Researcher: The target is PhnG, a phosphonate metabolism protein from Pseudomonadota. Its site spans a set of strands and neighbouring helices, and the binder is a nanobody.

Target sequence: MTPTQRHRVLALTPHTRLLSVWQTLGIQTSHRCVRGPETGMAMVRGRMGGSGSAFNLGEMTLTRASVMLEDGSLGHGWVAGRDQDQAELIALIDACARHESWARRIDTELVEPLAQALEEERAQASRQAAATRVDFFTMVRGE

Starting nanobody: EVQLVESGGGLVQAGGSLRLSCVASGITIEDAMMAWYRQPPGNERDWVATIMDEILEYADSVKGRFTVSRDNAKNTLYLQMNSLEPEDTATYYCWDDDYDIWGQGTLVTVSS

A model of the two together, with the target as the first chain:
């Protein structure tokens, strides 16, 4: 799983669930913020008619952070909205996931189980949304 | 071999435009977090802009003048720079988060 794929799982997982699973791993490490956490405005791109041409859809509130572990390992996190603790947690998990001591554990005990849970929740939501058609509108706006 | 190569730099008058390219090889850049940085002469490297999936973020100093785009078919990241100012003079670098790699840079000089 690439860092990009991992980040999608982390950002789509509710903050309280991510924190709970993270704490269960018991990984002990110190970090410092080297960027943010800070909230700002970002521009969102969309695609015209399924043809793949990109265009600007609008702006969204985005919170981002970057952290560094004691050994210089860097991690980055960003999420839609204003939750600075969530962005910092994602950045910390990313830094540790790149660290050889923890990468395998994070992938197998955190990222893969959460990815599976998200897939199951989306499958359930898609079955329910077939009657309402609400969730597709939200996905187009980049959440 | 994973590599990023910037091009498109040069000398331009204030108010002018340039388009920078960052061609990636050995990796696919689709959906990846990538960024542009710049290093003015004698100064530290400054963040310019980031693309994450379809989300774009710009430094305040370039917002409205610079545009990041990505062409997945050419595996290329672009930086369109308009309304250039002498303060934009710098070596511009492209960065990829998945591999934590940098290009060698392309020099942009904006004359007054």
């Amino acid at each position: 799983m690439t860092p990009t794929q991992r980040h999608r799982v982390l950002a789509l997982t509710p903050h309280t669930r991510l924190l709970s699973v993270w704490q269960t791993l018991g990984i002990q490490t110190s970090h410092r913020c080297v960027r943010g956490p800070e909230t700002g405005m970002a521009m969102v791109r969309g695609r015209m008619g399924g043809s793949g041409s990109a265009f600007n859809l609008g702006e969204m509130t985005l919170t981002r952070a970057s952290v560094m572990l004691e050994d210089g390992s860097l991690g980055h996190g960003w999420v839609a909205g204003r939750d600075q603790d969530q962005a910092e947690l994602i950045a910390l998990i990313d830094a540790c996931a790149r660290h050889e001591s923890w990468a395998r554990r994070i992938d197998t005990e955190l990222v893969e189980p959460l990815a599976q849970a998200l897939e199951e929740e989306r499958a359930q939501a898609s079955r329910q949304a077939a009657a309402t058609r609400v969730d597709f509108f939200t996905m187009v706006r980049g959440e | 071999e994973v590599q990023l190569v910037e091009s498109g730099g040069g000398l331009v008058q204030a108010g002018g435009s340039l388009r920078l390219s960052c061609v990636a090889s050995g990796i696919t850049i689709e959906d990846a977090m990538m960024a542009w940085y710049r290093q003015p002469p004698g100064n530290e490297r400054d963040w310019v802009a980031t693309i994450m999936d379809e989300i774009l973020e710009y430094a305040d100093s370039v917002k409205g003048r610079f545009t990041v785009s990505r062409d997945n078919a050419k595996n290329t990241l672009y930086l369109q720079m308009n309304s250039l100012e002498p303060e934009d003079t710098a070596t511009y670098y492209c960065w990829d988060d998945d591999y934590d790699i940098w290009g060698q840079g392309t020099l942009v000089t904006v004359s007054s």

How do they meet?

Modeller: Every structure and outcome here is a prediction from a modelled interface, with nothing measured. Numbering runs sequentially along each chain, without an antibody scheme. The binder's CDR2 loop pairs backbone to backbone with the target strand carrying Met43 and Arg45, while CDR3 reaches the helices. Each design modifies the incumbent, the best so far.

Researcher: What does Ile55 to Leu do in CDR2?

Modeller: It ranks far lower. Ile55 rests against target Met60 and Leu62, whereas the leucine design has no reliable placement. Both side chains are hydrophobic and equal in size, so the position of the branch may matter.

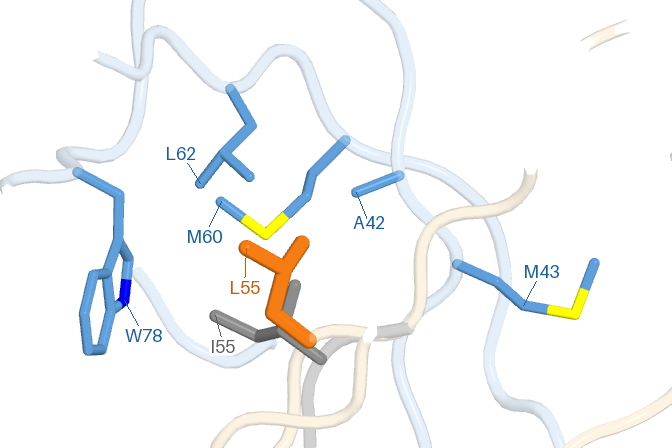
Ile55 to Leu is overlaid on the earlier pose near target Met60 and Leu62, with the old side chain gray, the new one orange and target residues blue. Only one of the repeated predictions is pictured each time, with dashes for its possible hydrogen bonds; some don't hold up in repeat predictions, and the text doesn't count them.

Researcher: And Asp98 to Ala, in CDR3?

Modeller: That is predicted to diminish binding greatly. Asp98 lies against target Pro3 and hydrogen-bonds to both the backbone and side chain of target Thr4. Alanine's methyl group cannot make those bonds, which may be why no dependable complex emerges.

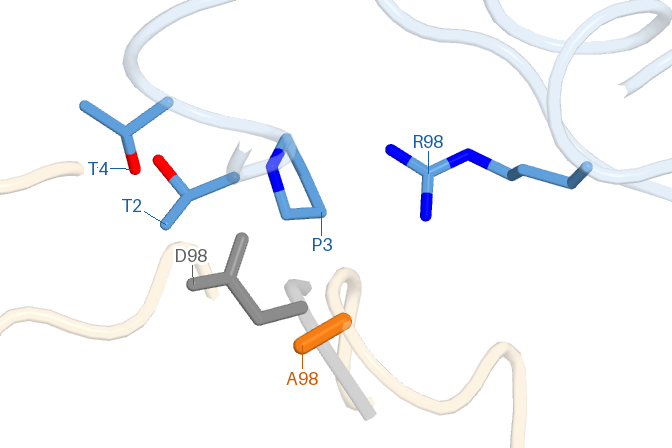
Asp98 to Ala is shown with target Pro3, Thr4 and Arg98.

Researcher: What about Asp31 to Trp in CDR1 with Trp95 to Thr in CDR3?

Modeller: The pair ranks far lower. Asp31 only grazes target Thr4, and Trp95 covers target His76; afterwards the binder's position is uncertain. Added bulk at 31 or lost aromatic packing at 95 could be responsible.

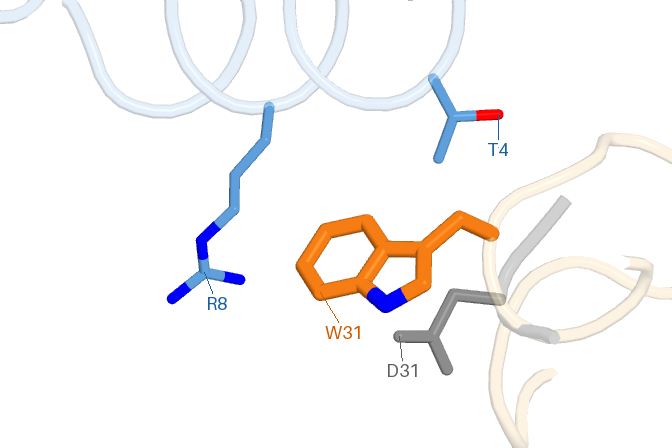
Asp31 to Trp is overlaid on the earlier pose beside target Thr4 and Arg8.

Researcher: Suppose Asp31 to Gln comes with Leu56 to Pro in CDR2?

Modeller: This is expected to be a much weaker binder, with no trustworthy pose. Leu56 packs against target Met43 and Arg45 and shares a backbone hydrogen bond with Met43. Proline lacks an amide hydrogen and could disrupt that pairing, though its effect isn't separated from glutamine's.

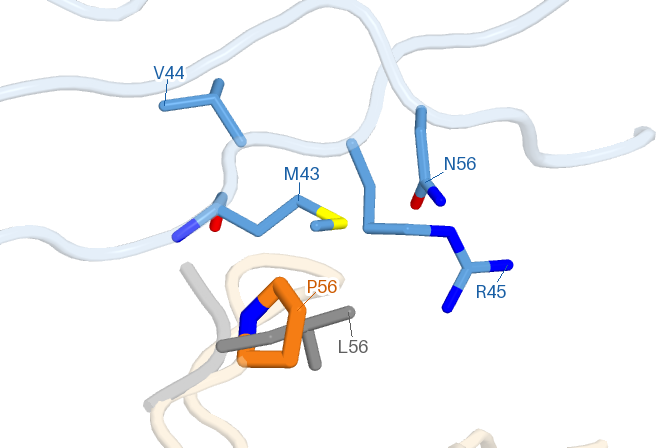
Leu56 to Pro is overlaid on the earlier pose along target Met43, Val44 and Arg45.

Researcher: How does Met33 to Leu fare in CDR1?

Modeller: The modelled interaction gets much weaker. Met33 leans on target Trp78, and with leucine the binder cannot be placed confidently. A flexible, unbranched chain may fit that ring more easily.

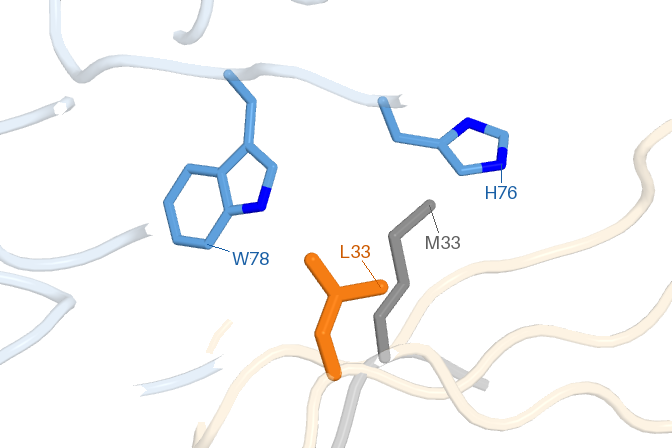
Met33 to Leu appears beside target His76 and Trp78.

Researcher: What happens with Asp97 to Tyr and Tyr99 to His, both in CDR3?

Modeller: The design ranks far higher and becomes the incumbent. Asp97 forms a salt bridge with target Arg98 but sits near the like charge of target Asp94. Tyr97 gives up the bridge, keeps a backbone hydrogen bond to Arg98, and hydrogen-bonds to Asp94. It also packs against target Pro3, Thr4, His7, His76, Trp78 and Asp94.

Elsewhere, framework Trp47 now meets target Arg64, and the backbone of binder Asp98 bonds to target Arg98. Position 99 has no lasting contact either way, so filling space and relieving repulsion at 97 is the likelier explanation, though this pair alone cannot establish it.

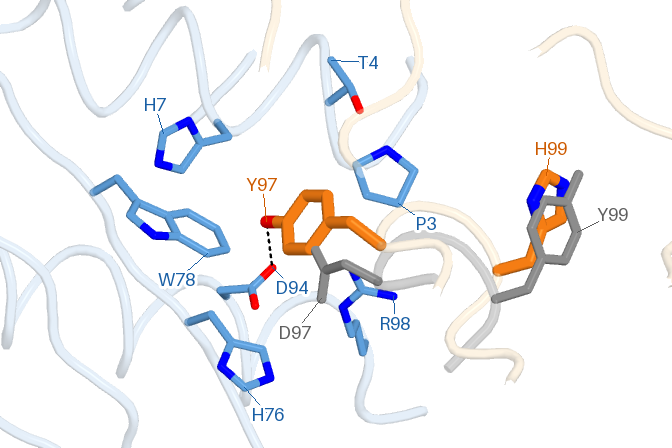
Asp97 to Tyr and Tyr99 to His are shown with target Pro3, Thr4, His7, His76, Trp78, Asp94 and Arg98.

Researcher: With those carried forward, what does Glu54 to Tyr do in CDR2?

Modeller: It is predicted to diminish binding. In the incumbent, Glu54 lies along target Arg45 and forms a salt bridge with it. Tyrosine preserves only their backbone hydrogen bond, suggesting that an acid suits this positively charged patch.

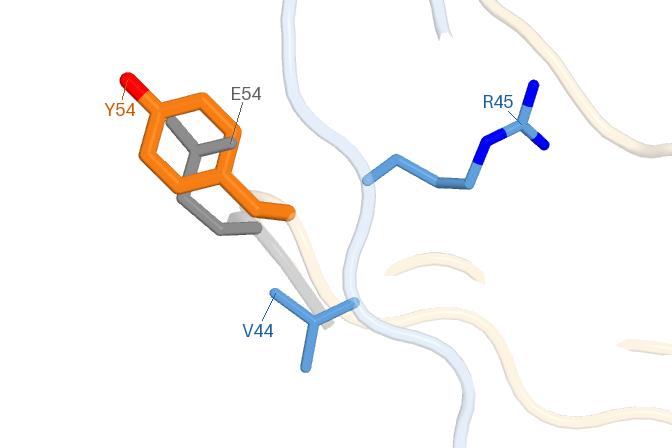
Glu54 to Tyr appears with target Val44 and Arg45.

Researcher: And Ile55 to Leu together with Tyr97 to Asp?

Modeller: That ranks far lower and yields no convincing pose. It alters the side chain touching target Met60 and removes the ring beside target Asp94, so either replacement could contribute.

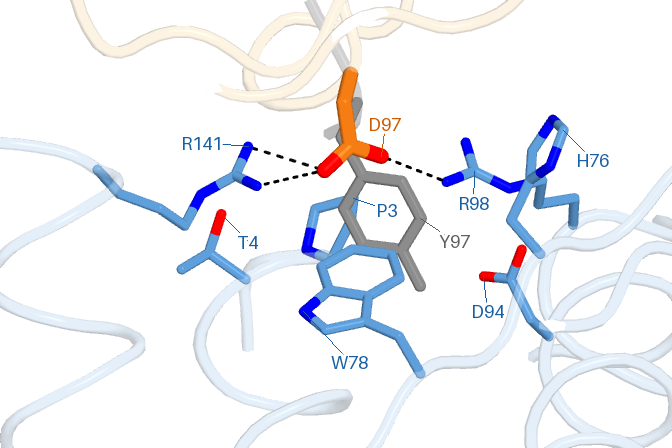
Tyr97 to Asp is shown among target Pro3, Thr4, His76, Trp78, Asp94 and Arg98.

Researcher: What about Asp98 to Tyr?

Modeller: A much weaker binder is expected, and its placement is unresolved. Asp98 hydrogen-bonds to target Thr4 near the start of a helix, where exposed backbone amides often welcome a small carboxylate. A bulky ring probably cannot substitute.

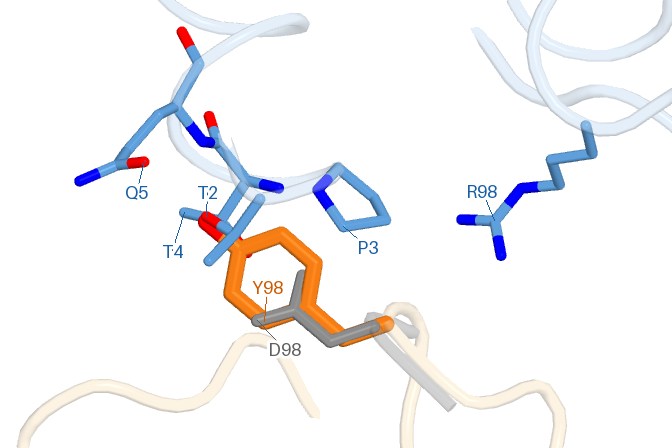
Asp98 to Tyr is overlaid on the earlier pose near target Pro3, Thr4 and Arg98.

Researcher: What does Tyr97 to Asp do by itself?

Modeller: The modelled interaction gets far weaker, leaving no reliable pose. His99 is still present, so it cannot sustain the earlier gain alone. That supports a central role for Tyr97, presumably through its broad packing and its bond to target Asp94.

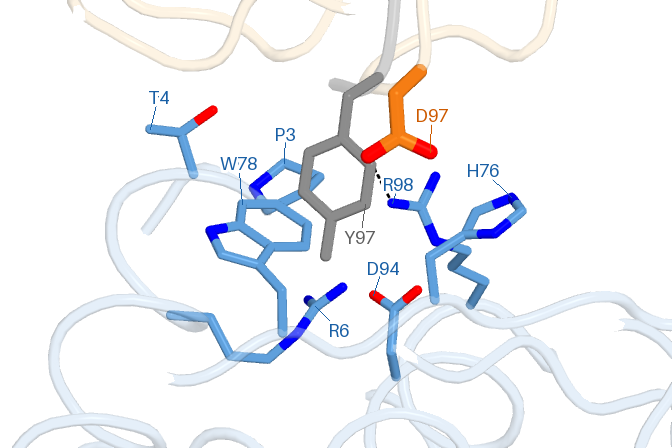
Tyr97 to Asp appears with target Pro3, Thr4, Arg6, His76, Trp78, Asp94 and Arg98.

Researcher: How about Ile55 to Val with Glu57 to Arg, both in CDR2?

Modeller: Together they are predicted to diminish binding sharply. Val55 retains the contact with target Met60 and adds target Val140. Glu57 packs against target Leu62 and Arg64 and forms a salt bridge with the latter; Arg57 instead pairs with target Glu38 and touches target Ala42. The new bridge may be a poor exchange, although valine could share the blame.

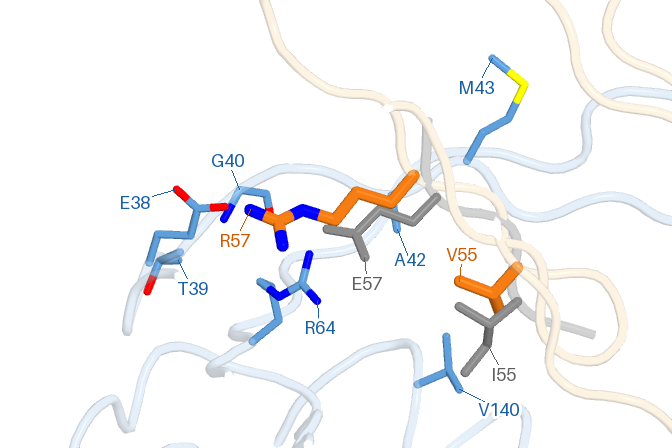
Glu57 to Arg and Ile55 to Val are shown with target Glu38, Ala42, Arg64 and Val140.

Researcher: And Tyr58 to Phe in CDR2 with Tyr97 to Trp?

Modeller: This design ranks far lower. Position 58 goes from no steady contact to brushing target Met43. Trp97 keeps target Pro3, His76 and Asp94 and the backbone bond to target Arg98. It loses the hydrogen bond to Asp94 and the packing against target Thr4, His7 and Trp78, making the larger ring the likelier culprit.

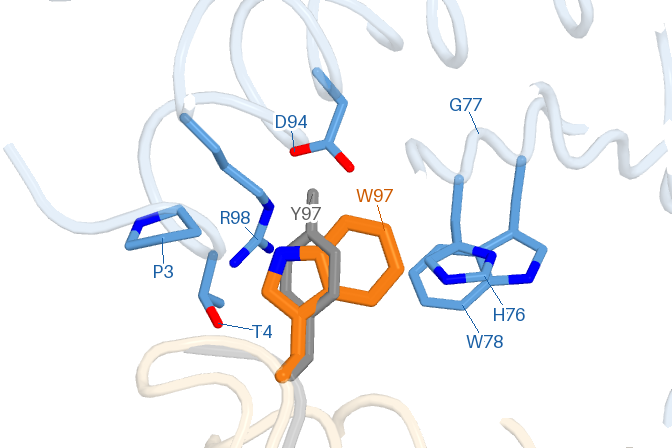
Tyr97 to Trp is shown amid target Pro3, Thr4, His76, Trp78, Asp94 and Arg98.

Researcher: What if Tyr58 to Phe comes with Ile29 to Val in CDR1?

Modeller: The modelled interaction gets stronger, and both replacements enter the incumbent. Neither position holds a steady target contact before or after, so the contacts don't explain the gain, and neither earns individual credit.

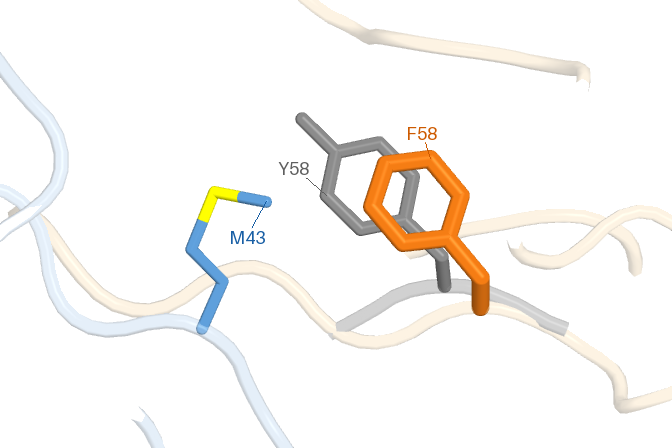
Tyr58 to Phe appears near target Met43.

Researcher: What does Glu57 to Asp do?

Modeller: It is predicted to boost binding and is carried forward. The shorter acid keeps the salt bridge to target Arg64 and the contact with target Leu62, while trading packing against Arg64 for target Ala42. Binder Thr50 also reaches target Trp78, and framework Lys63 hydrogen-bonds to the backbone of target Met41. Perhaps the same charge on a shorter chain lets the surfaces settle closer.

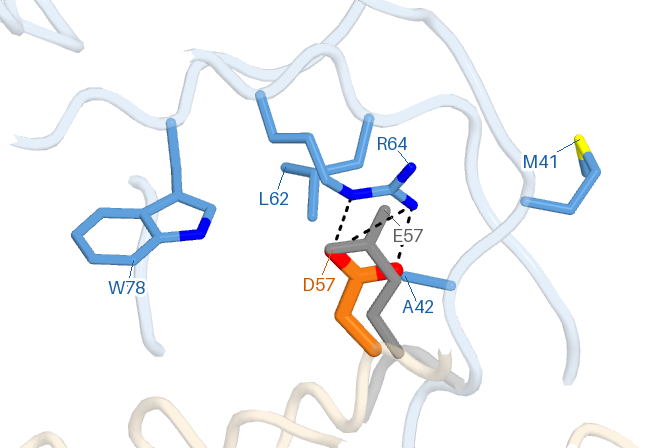
Glu57 to Asp is shown with target Met41, Ala42, Leu62, Arg64 and Trp78.

Researcher: And Asp53 to Ala, in CDR2?

Modeller: The ranking is essentially unchanged, so the incumbent stays. Asp53 forms a salt bridge with target Arg8, while alanine has no persistent contact. That bridge seems to add little overall, possibly because water competes for both charges.

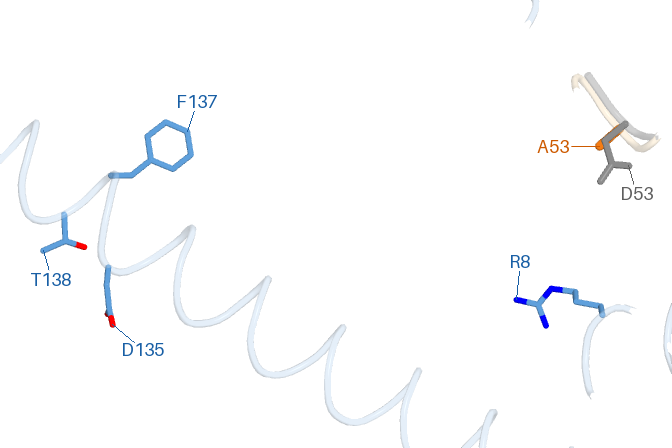
Asp53 to Ala appears with target Arg8, Asp135, Phe137 and Thr138.

Researcher: How does Asp98 to Leu fare?

Modeller: It is expected to be a much weaker binder. Leucine still touches target Pro3, but the hydrogen bonds to target Thr4 and Arg98 vanish. Binder Met33, Thr50 and Asp53 also lose target Thr4, Trp78 and Arg8, respectively. Target Arg45 gains a salt bridge with binder Glu54 but has the like charge of binder Arg70 nearby. As with alanine and tyrosine, losing the carboxylate's hydrogen bonds is a plausible cause.

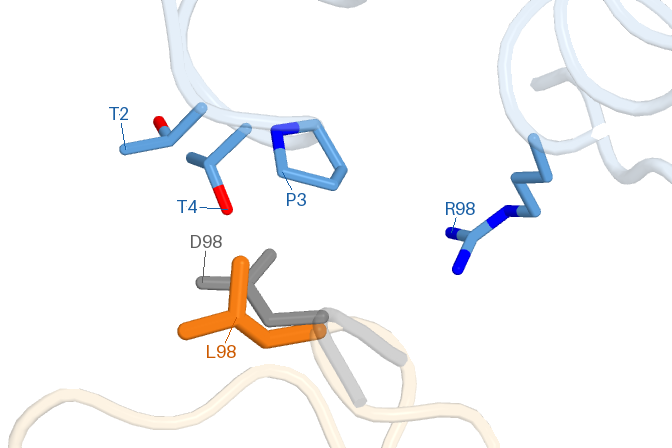
Asp98 to Leu is shown beside target Thr2, Pro3, Thr4 and Arg98.

Researcher: What about Phe58 to Glu?

Modeller: It ranks about level, and Phe58 is retained. Either side chain only skims target Arg64, so the added charge apparently finds no useful partner.

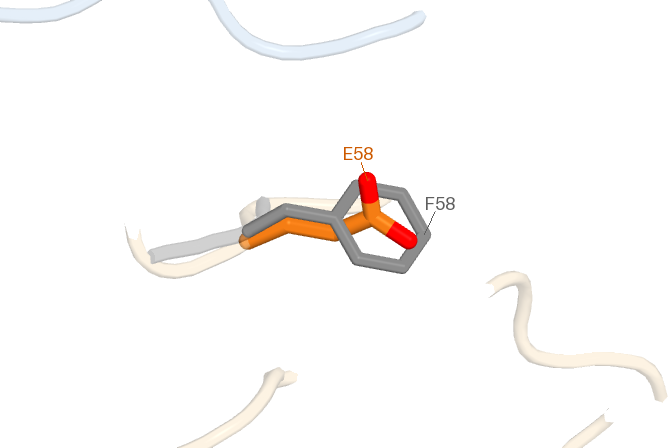
Phe58 to Glu is shown with no target residue near enough to draw.

Researcher: Which design is best overall?

Modeller: The one carrying Ile29 to Val, Glu57 to Asp, Tyr58 to Phe, Asp97 to Tyr and Tyr99 to His. It ranks far higher than the start, and its interface is predicted with confidence.

Final nanobody: EVQLVESGGGLVQAGGSLRLSCVASGITVEDAMMAWYRQPPGNERDWVATIMDEILDFADSVKGRFTVSRDNAKNTLYLQMNSLEPEDTATYYCWDYDHDIWGQGTLVTVSS

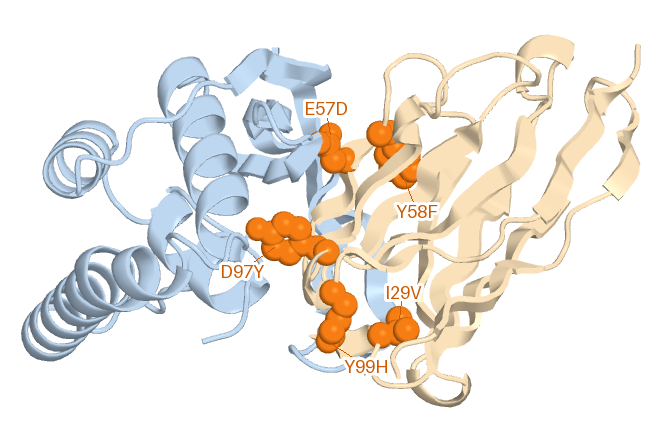
The whole final complex shows the target in pale blue and the binder in pale orange, with side chains that differ from the start as orange spheres.

Researcher: So what does this target want from a binder?

Modeller: In CDR3, the predictions favor tyrosine at 97, packing between the target's helices and Trp78 while hydrogen-bonding to Asp94, and aspartate at 98 for target Thr4. In CDR2, they favor backbone pairing through 54 and 56, glutamate at 54 near target Arg45 and Arg47, isoleucine at 55 against target Met60, and a short acid at 57 for target Arg64. Binder Met33, Thr50 and Met52 gather around target Trp78, and binder Trp95 covers target His76. The side chains at 53 and 58 appear more forgiving.

The predictions argue against an acid at 97, hydrophobic or aromatic substitutes at 98, tyrosine at 54, and even conservative leucine replacements at 33 or 55. Proline at 56, arginine at 57, threonine at 95 and tryptophan at 97 also look best avoided, though that evidence comes only from paired replacements.